The site on this polyhydroxyalkanoic acid system protein poses a mixed chemical problem. Phenylalanines, isoleucines and methionines on its helices, strands and loops offer a broad nonpolar surface, but among them lie lysines and a glutamate. A binder has to cover the greasy parts while accommodating these charges.

Target sequence: MPSFNVQVPHSLGQDAAKARMDSFLETMEKKYKDQISDMDGSWSDNILNFSFNTFGIKIDGKMTVAEDNVQMDGELPFAAMMFKGKIASGIQEALEKALA

Starting design, a 76-residue minibinder: DEEEEEDEELLRLLYRKYKGEPRLVAAVVFLIVFFYDLDDDDDDDDDDDEERRRRRRRFIRLARRILEAAKRALAA

Folding the sequences together gives this model.
């Protein structure tokens, strides 16, 4: 399966950035509740493991929160391969806003 | 400029190639719209950015139309 990796710098510090990532997921879930089901997120230290289903397709990923950056890694359905760059760019911009 | 038109053609290709699998079409298009919709209200007065935003909005509008078509196929 194709995968994506996005890294966004920040100057918040790890604890504040973790709070921002929780809010990010909450906002996404609320905004897209009709298109997302089985949203799950659990922290393991500074790594937020998340998963959800969209239209019967399961999406998995993690966000690794460090003192000066957040890195998101995820896997995409094969049909999304041609849009991997677009999806990664969108994630980059969304995280930049969330960590601003 | 030509990159944005190629992206619209790729969306149409995706729809044609996978129209028998509307769940997959909907999921892929949703992932695209999911992250770009967060920037929809971001205002930037730069003229170059404004033209880029118009092309982006056109791309997202096409993507949303494909998503709705796939959702209808799933509801049928």
């Amino acid at each position: 399966m194709p995968s994506f990796n996005v890294q966004v710098p920040h100057s918040l510090g790890q604890d504040a950035a973790k709070a921002r990532m929780d809010s990010f997921l909450e906002t996404m879930e609320k905004k897209y509740k009709d298109q997302i089901s089985d949203m799950d997120g659990s922290w393991s230290d500074n790594i937020l493991n998340f998963s959800f289903n969209t239209f019967g397709i399961k999406i998995d990923g993690k966000m690794t929160v460090a003192e000066d950056n957040v890195q998101m890694d995820g896997e995409l359905p094969f049909a999304a391969m041609m849009f991997k760059g677009k999806i990664a760019s969108g994630i980059q911009e969304a995280l930049e806003k969330a960590l601003a | 400029d030509e990159e944005e038109e190629e992206d619209e053609e790729l969306l149409r290709l995706l729809y044609r190639k996978y129209k028998g699998e509307p769940r997959l079409v909907a999921a892929v298009v949703f992932l695209i719209v999911f992250f770009y919709d967060l920037d929809d209200d971001d205002d930037d007065d730069d003229d170059d950015d404004e033209e880029r935003r118009r092309r982006r909005r056109r791309f997202i509008r096409l993507a949303r139309r494909i998503l709705e078509a796939a959702k209808r196929a799933l509801a049928a």

Helix 2 of the binder makes most of the initial contacts, flanked by helices 1 and 3. All structures and effects described here come from computation, with no experimental measurement. Replacements always refer to the binder, and each variant is built on and compared with the best design so far.

## Variant 1

R23M with F30S is predicted to be neutral. In helix 2, methionine lies against target F55 as arginine did. Serine keeps only F55 of the ring's partners, giving up target Y32, Q35, I36 and T54. New contacts from binder A27 and L31 may compensate. The starting design stays.

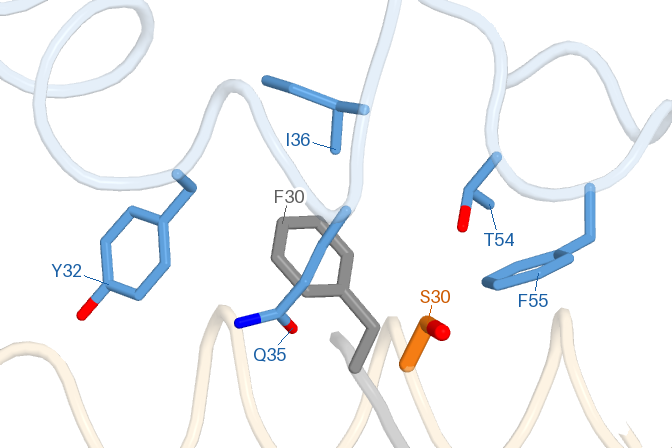
F30S beside target Y32, Q35, I36, T54 and F55, with the old side chain gray, the new one orange and target residues blue. In every panel, a dashed line is a polar contact in that particular model; the text follows the consensus of the predictions, so the two can differ.

## Variant 2

Together, F34M and L74I are predicted to strengthen binding, and both are carried forward. M34 in helix 2 preserves the packing on target M28 and Y32 and the backbone hydrogen bond to Y32. Position 74 in helix 3 still only grazes target F55. Flexible methionine may fit more easily, but these nearly unchanged contacts do not explain the gain.

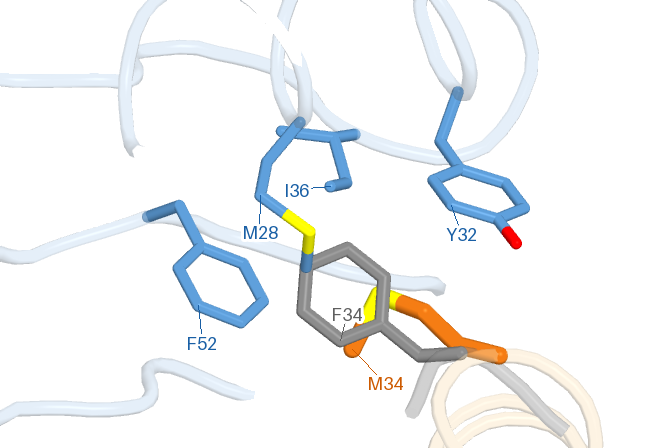
F34M with target M28, Y32, I36 and F52.

## Variant 3

The pair L38F and D39E leaves predicted binding about the same and is not kept. At the end of helix 2, F38 retains target M28 but trades Y32 for A94 and a backbone hydrogen bond to K97. E39 loses the salt bridge to target K97 and still holds a negative charge near target E93.

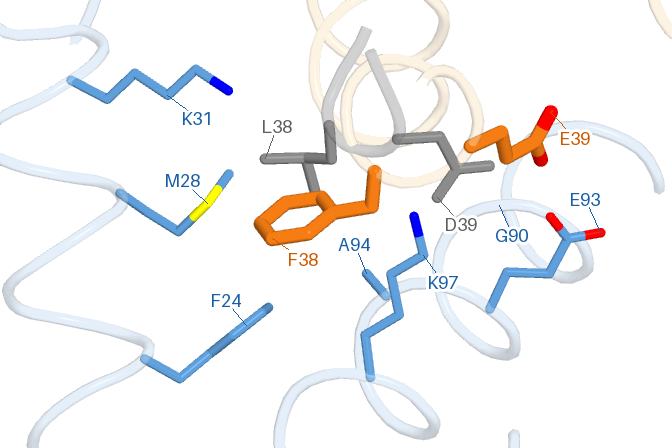
L38F and D39E among target F24, M28, K31, G90, E93, A94 and K97.

## Variant 4

Combining D7G, R23Y and F30Q is predicted to be neutral, so none is adopted. Glycine removes helix 1's salt bridge to target K86, and Q30 reaches only target Q35 and F55. Y23 rests on F55, which arginine merely brushed, and binder M34 adds target I36 and F52. Gains and losses may cancel.

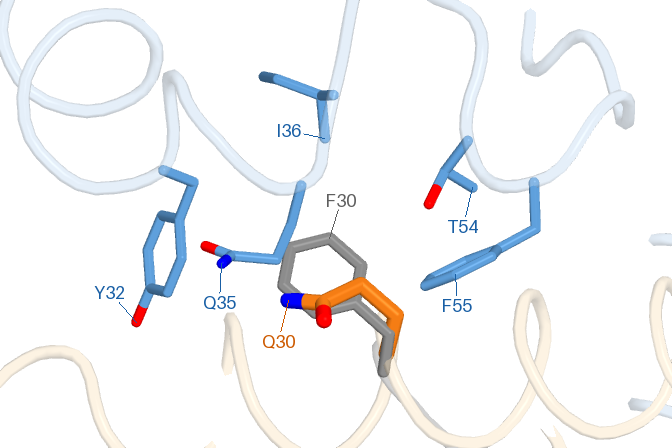
F30Q near target Y32, Q35, I36, T54 and F55.

## Variant 5

With L24Q and L38E, no real change in binding is predicted, and neither is retained. Q24 in helix 2 exchanges packing on target I57 and P77 for a hydrogen bond to the backbone of A79. E38 leaves target M28 and Y32 and only skims K97. The new hydrogen bond may offset some lost nonpolar contact.

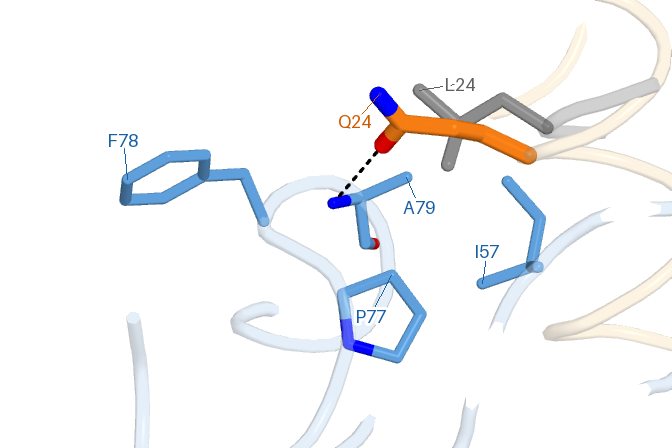
L24Q with target I57, P77, F78 and A79.

## Variant 6

D39A alone is predicted to be beneficial and joins the best design so far. Aspartate formed a salt bridge with target K97 but sat close to the like charge of E93. Alanine packs against target E93 and A94, while binder D40 gains a backbone hydrogen bond to K97. Relief of repulsion and a closer fit plausibly outweigh the lost bridge.

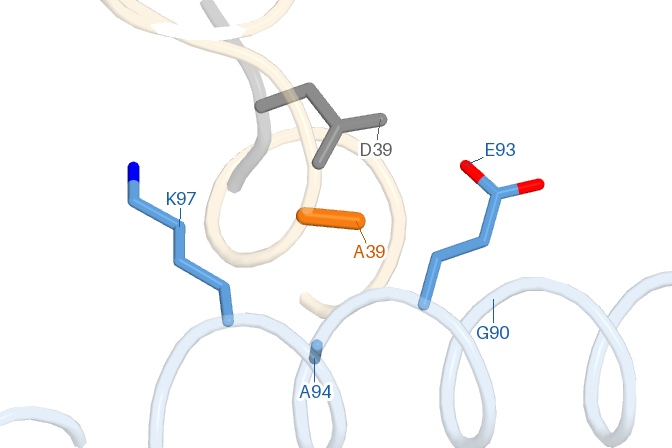
D39A beside target G90, E93, A94 and K97.

## Variant 7

L10M plus F30S is predicted to weaken binding and is dropped. M10 in helix 1 adds target M82 to its F83 contact, but S30 loses target Y32, I36 and T54, and binder F35 parts from target F24. F30S was tolerated in variant 1, so its cost, if any, seems to depend on context.

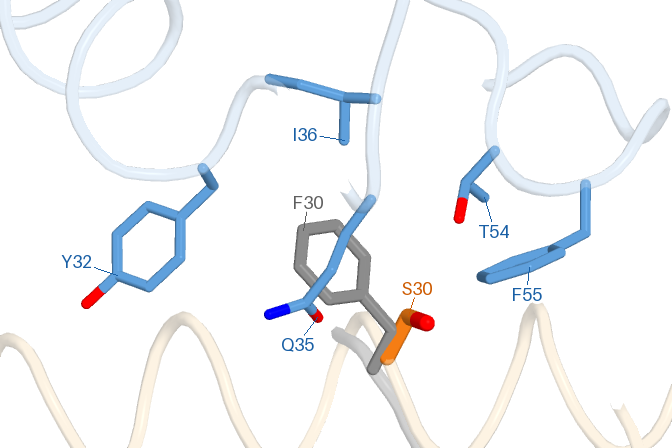
F30S with target Y32, Q35, I36, T54 and F55.

## Variant 8

The replacements L11M and I74M are predicted to be deleterious and are not kept. Position 11 in helix 1 still meets target F83, and position 74 still meets target F55. The contacts offer no explanation, though methionine generally costs more entropy to hold in place than leucine or isoleucine.

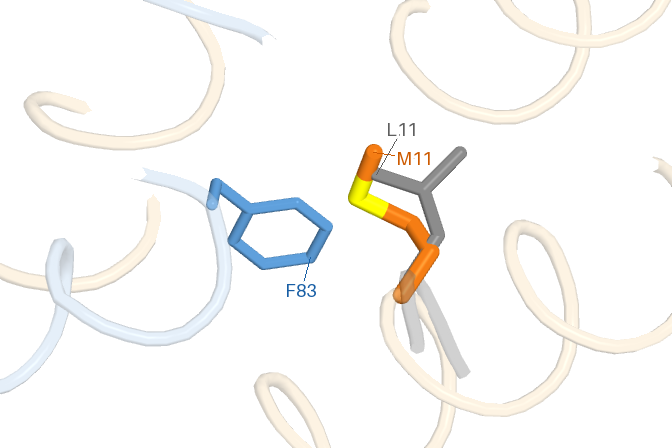
L11M next to target F83.

## Variant 9

Y18M, L31H and D41P together are predicted to weaken binding, and all are discarded. M18 in helix 1 loses target A79, and P41 in the loop largely withdraws from target K97. H31 keeps target F52 and I59 and adds T54, but puts a polar ring against nonpolar strand residues. That may be costly, although its effect is not isolated.

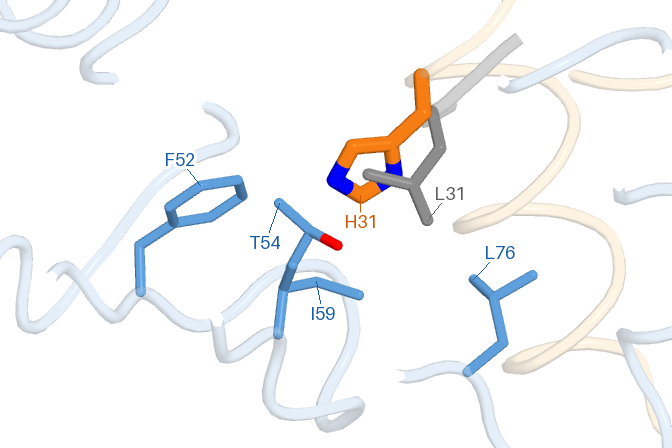
L31H among target F52, T54, I59 and L76.

## Variant 10

A deleterious effect is predicted for L10A, A39Q and I74V, which are set aside. A10 still touches target F83 with a smaller side chain, and V74 no longer reaches target F55. Q39 keeps target E93 but shifts from A94 to G90, while binder Y36 loses G90 and its hydrogen bond to the backbone of target K86. Glutamine may crowd its neighbours here.

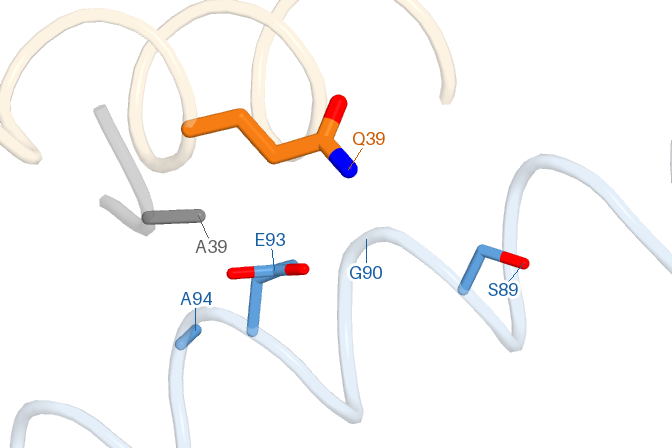
A39Q beside target S89, G90, E93 and A94.

## Variant 11

A26S with K71F is predicted to weaken binding greatly, so neither is kept. These positions, in helices 2 and 3, contact target F55 both before and after. A hydroxyl and a bulky ring may suit the space around F55 poorly, but the contacts do not account for so large a loss.

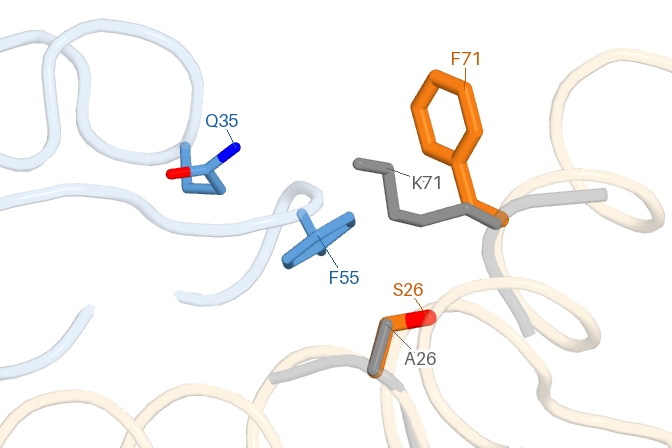
K71F and A26S with target Q35 and F55.

## Variant 12

The combination of M34R, F35M and L38I is predicted to be strongly deleterious and is dropped. R34 loses target M28, M35 exchanges target F24 and I91 for I87, and I38 leaves target F24, M28 and Y32 for A94 and K97. Binder L31 also loses target F52 and I59. The nonpolar centre of the interface appears to loosen, though no single replacement can be blamed.

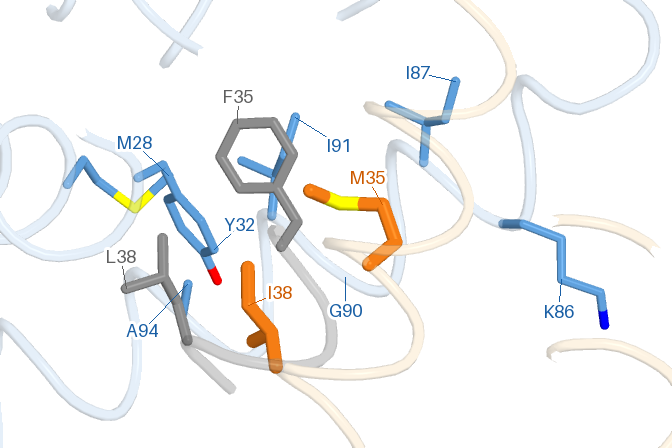
L38I and F35M among target M28, Y32, K86, I87, G90, I91 and A94.

## Variant 13

On its own, I32F is predicted to weaken binding, and isoleucine stays. In the middle of helix 2, it packs against target F83 and I87, whereas phenylalanine meets only K86. The ring probably fits this spot less well than the compact, branched side chain.

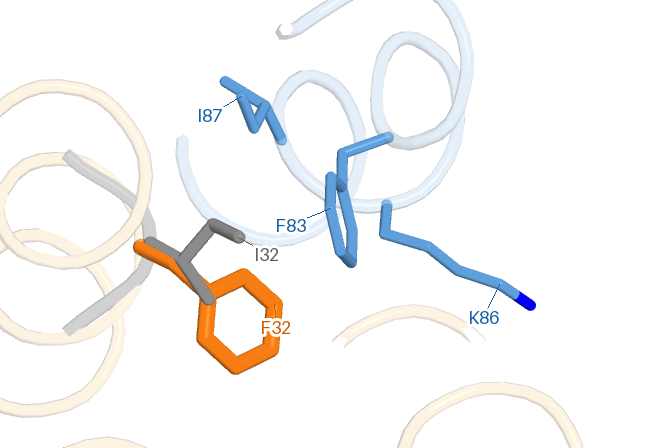
I32F beside target F83, K86 and I87.

## Variant 14

L13E, K17M and D42H are jointly predicted to strengthen binding greatly, and all are carried forward. None of these positions had a stable target contact. In helix 1, E13 now lies against target M82 and F83, presumably through its methylene groups, and M17 also covers F83. H42 in the loop remains unengaged. Binder L11 leaves F83 and Y18 leaves target A79. Better burial of F83 is a plausible cause, but the credit cannot be divided.

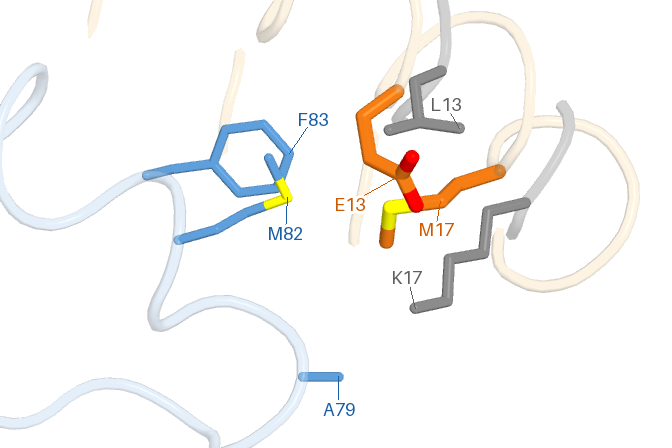
L13E and K17M with target A79, M82 and F83.

## Variant 15

For I32F with V33I, the prediction is much weaker binding, and neither is adopted. F32 keeps target K86 and I87 and adds F83, while position 33 in helix 2 stays out of contact. Binder E13 and M17 both lose F83, suggesting that the ring, again a poor fit, disturbs helix 1.

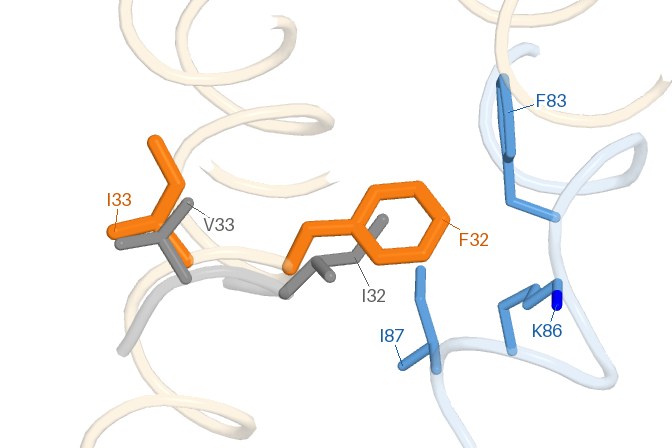
I32F and V33I near target F83, K86 and I87.

## Variant 16

L38Y by itself is predicted to be strongly deleterious, so leucine remains. Tyrosine keeps target F24, loses Y32 and adds T27, M28, A94 and A98. Despite that wider reach, binder D37, A39 and D40 each lose a contact. Phenylalanine and glutamate were tolerated here in earlier combinations, so the trouble may be tyrosine's particular length and hydroxyl, or a tighter fit in this later design.

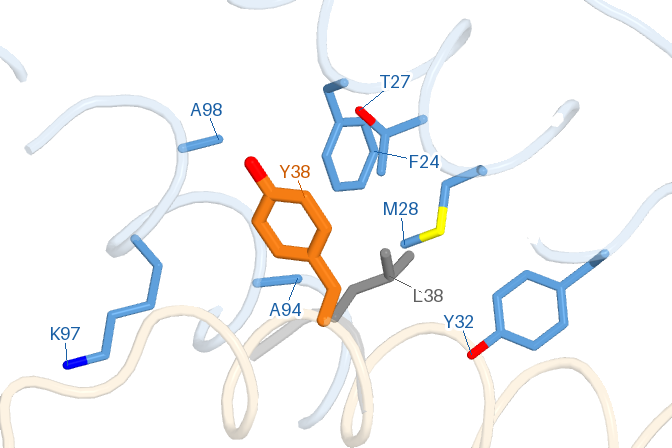
L38Y among target F24, T27, M28, Y32, A94, K97 and A98.

## Variant 17

R23I and A27Y together are predicted to weaken binding and are not retained. I23 settles onto target F55 and I57, which arginine only grazed. Y27 extends alanine's I57 contact to target T54, I59 and P77. However, binder L24 loses P77 and Y36 loses its hydrogen bond to target K86, so the added bulk may shift helix 2.

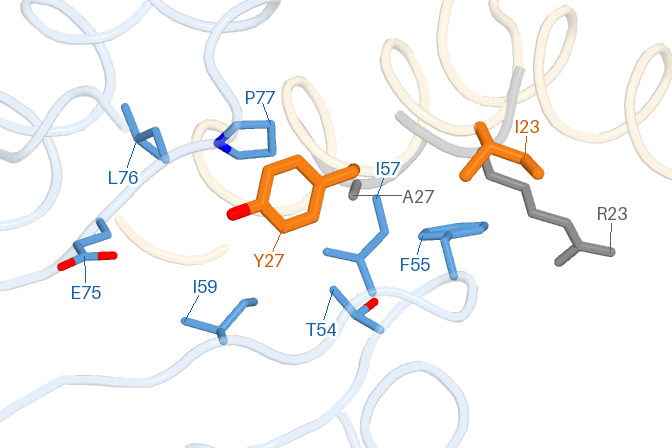
A27Y and R23I with target T54, F55, I57, I59, E75, L76 and P77.

## What the predictions favor

The best design overall is variant 14, carrying L13E, K17M, F34M, D39A, D42H and L74I. It is predicted to bind much more strongly than the starting design, and its modelled interface is confident.

Final sequence: DEEEEEDEELLRELYRMYKGEPRLVAAVVFLIVMFYDLADDHDDDDDDDEERRRRRRRFIRLARRILEAAKRAIAA

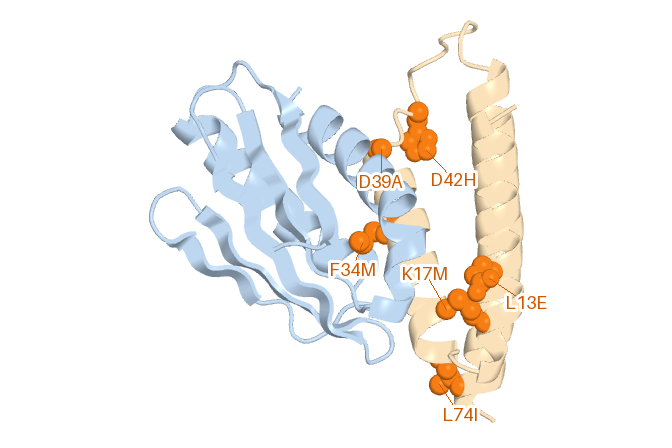
The final complex, with the target pale blue, the binder pale orange and side chains that differ from the start as orange spheres.

The predictions favor a nonpolar face on binder helix 2: L31 against target F52 and I59, I32 against I87, M34 against M28 and Y32, F35 against F24 and I91, and L38 against F24 and Y32. Binder F30 also makes broad contact, although some combinations tolerate its loss. On helix 1, binder L10, E13, L14 and M17 supply aliphatic surface around target F83.

At the edges, the modelled design pairs opposite charges: binder D7 with target K86, D37 with target K31, and R52 and R56 with target E93. Binder position 39 does best with small, uncharged alanine.

The choices to avoid are an acid next to target E93, phenylalanine at binder position 32 and tyrosine at 38. More tentatively, since these were changed only in combination, the predictions favor keeping binder A26, A27 and K71 and leaving positions 31 and 34 nonpolar. Fit appears to matter more than reach, as a larger side chain can touch more of this target yet weaken predicted binding.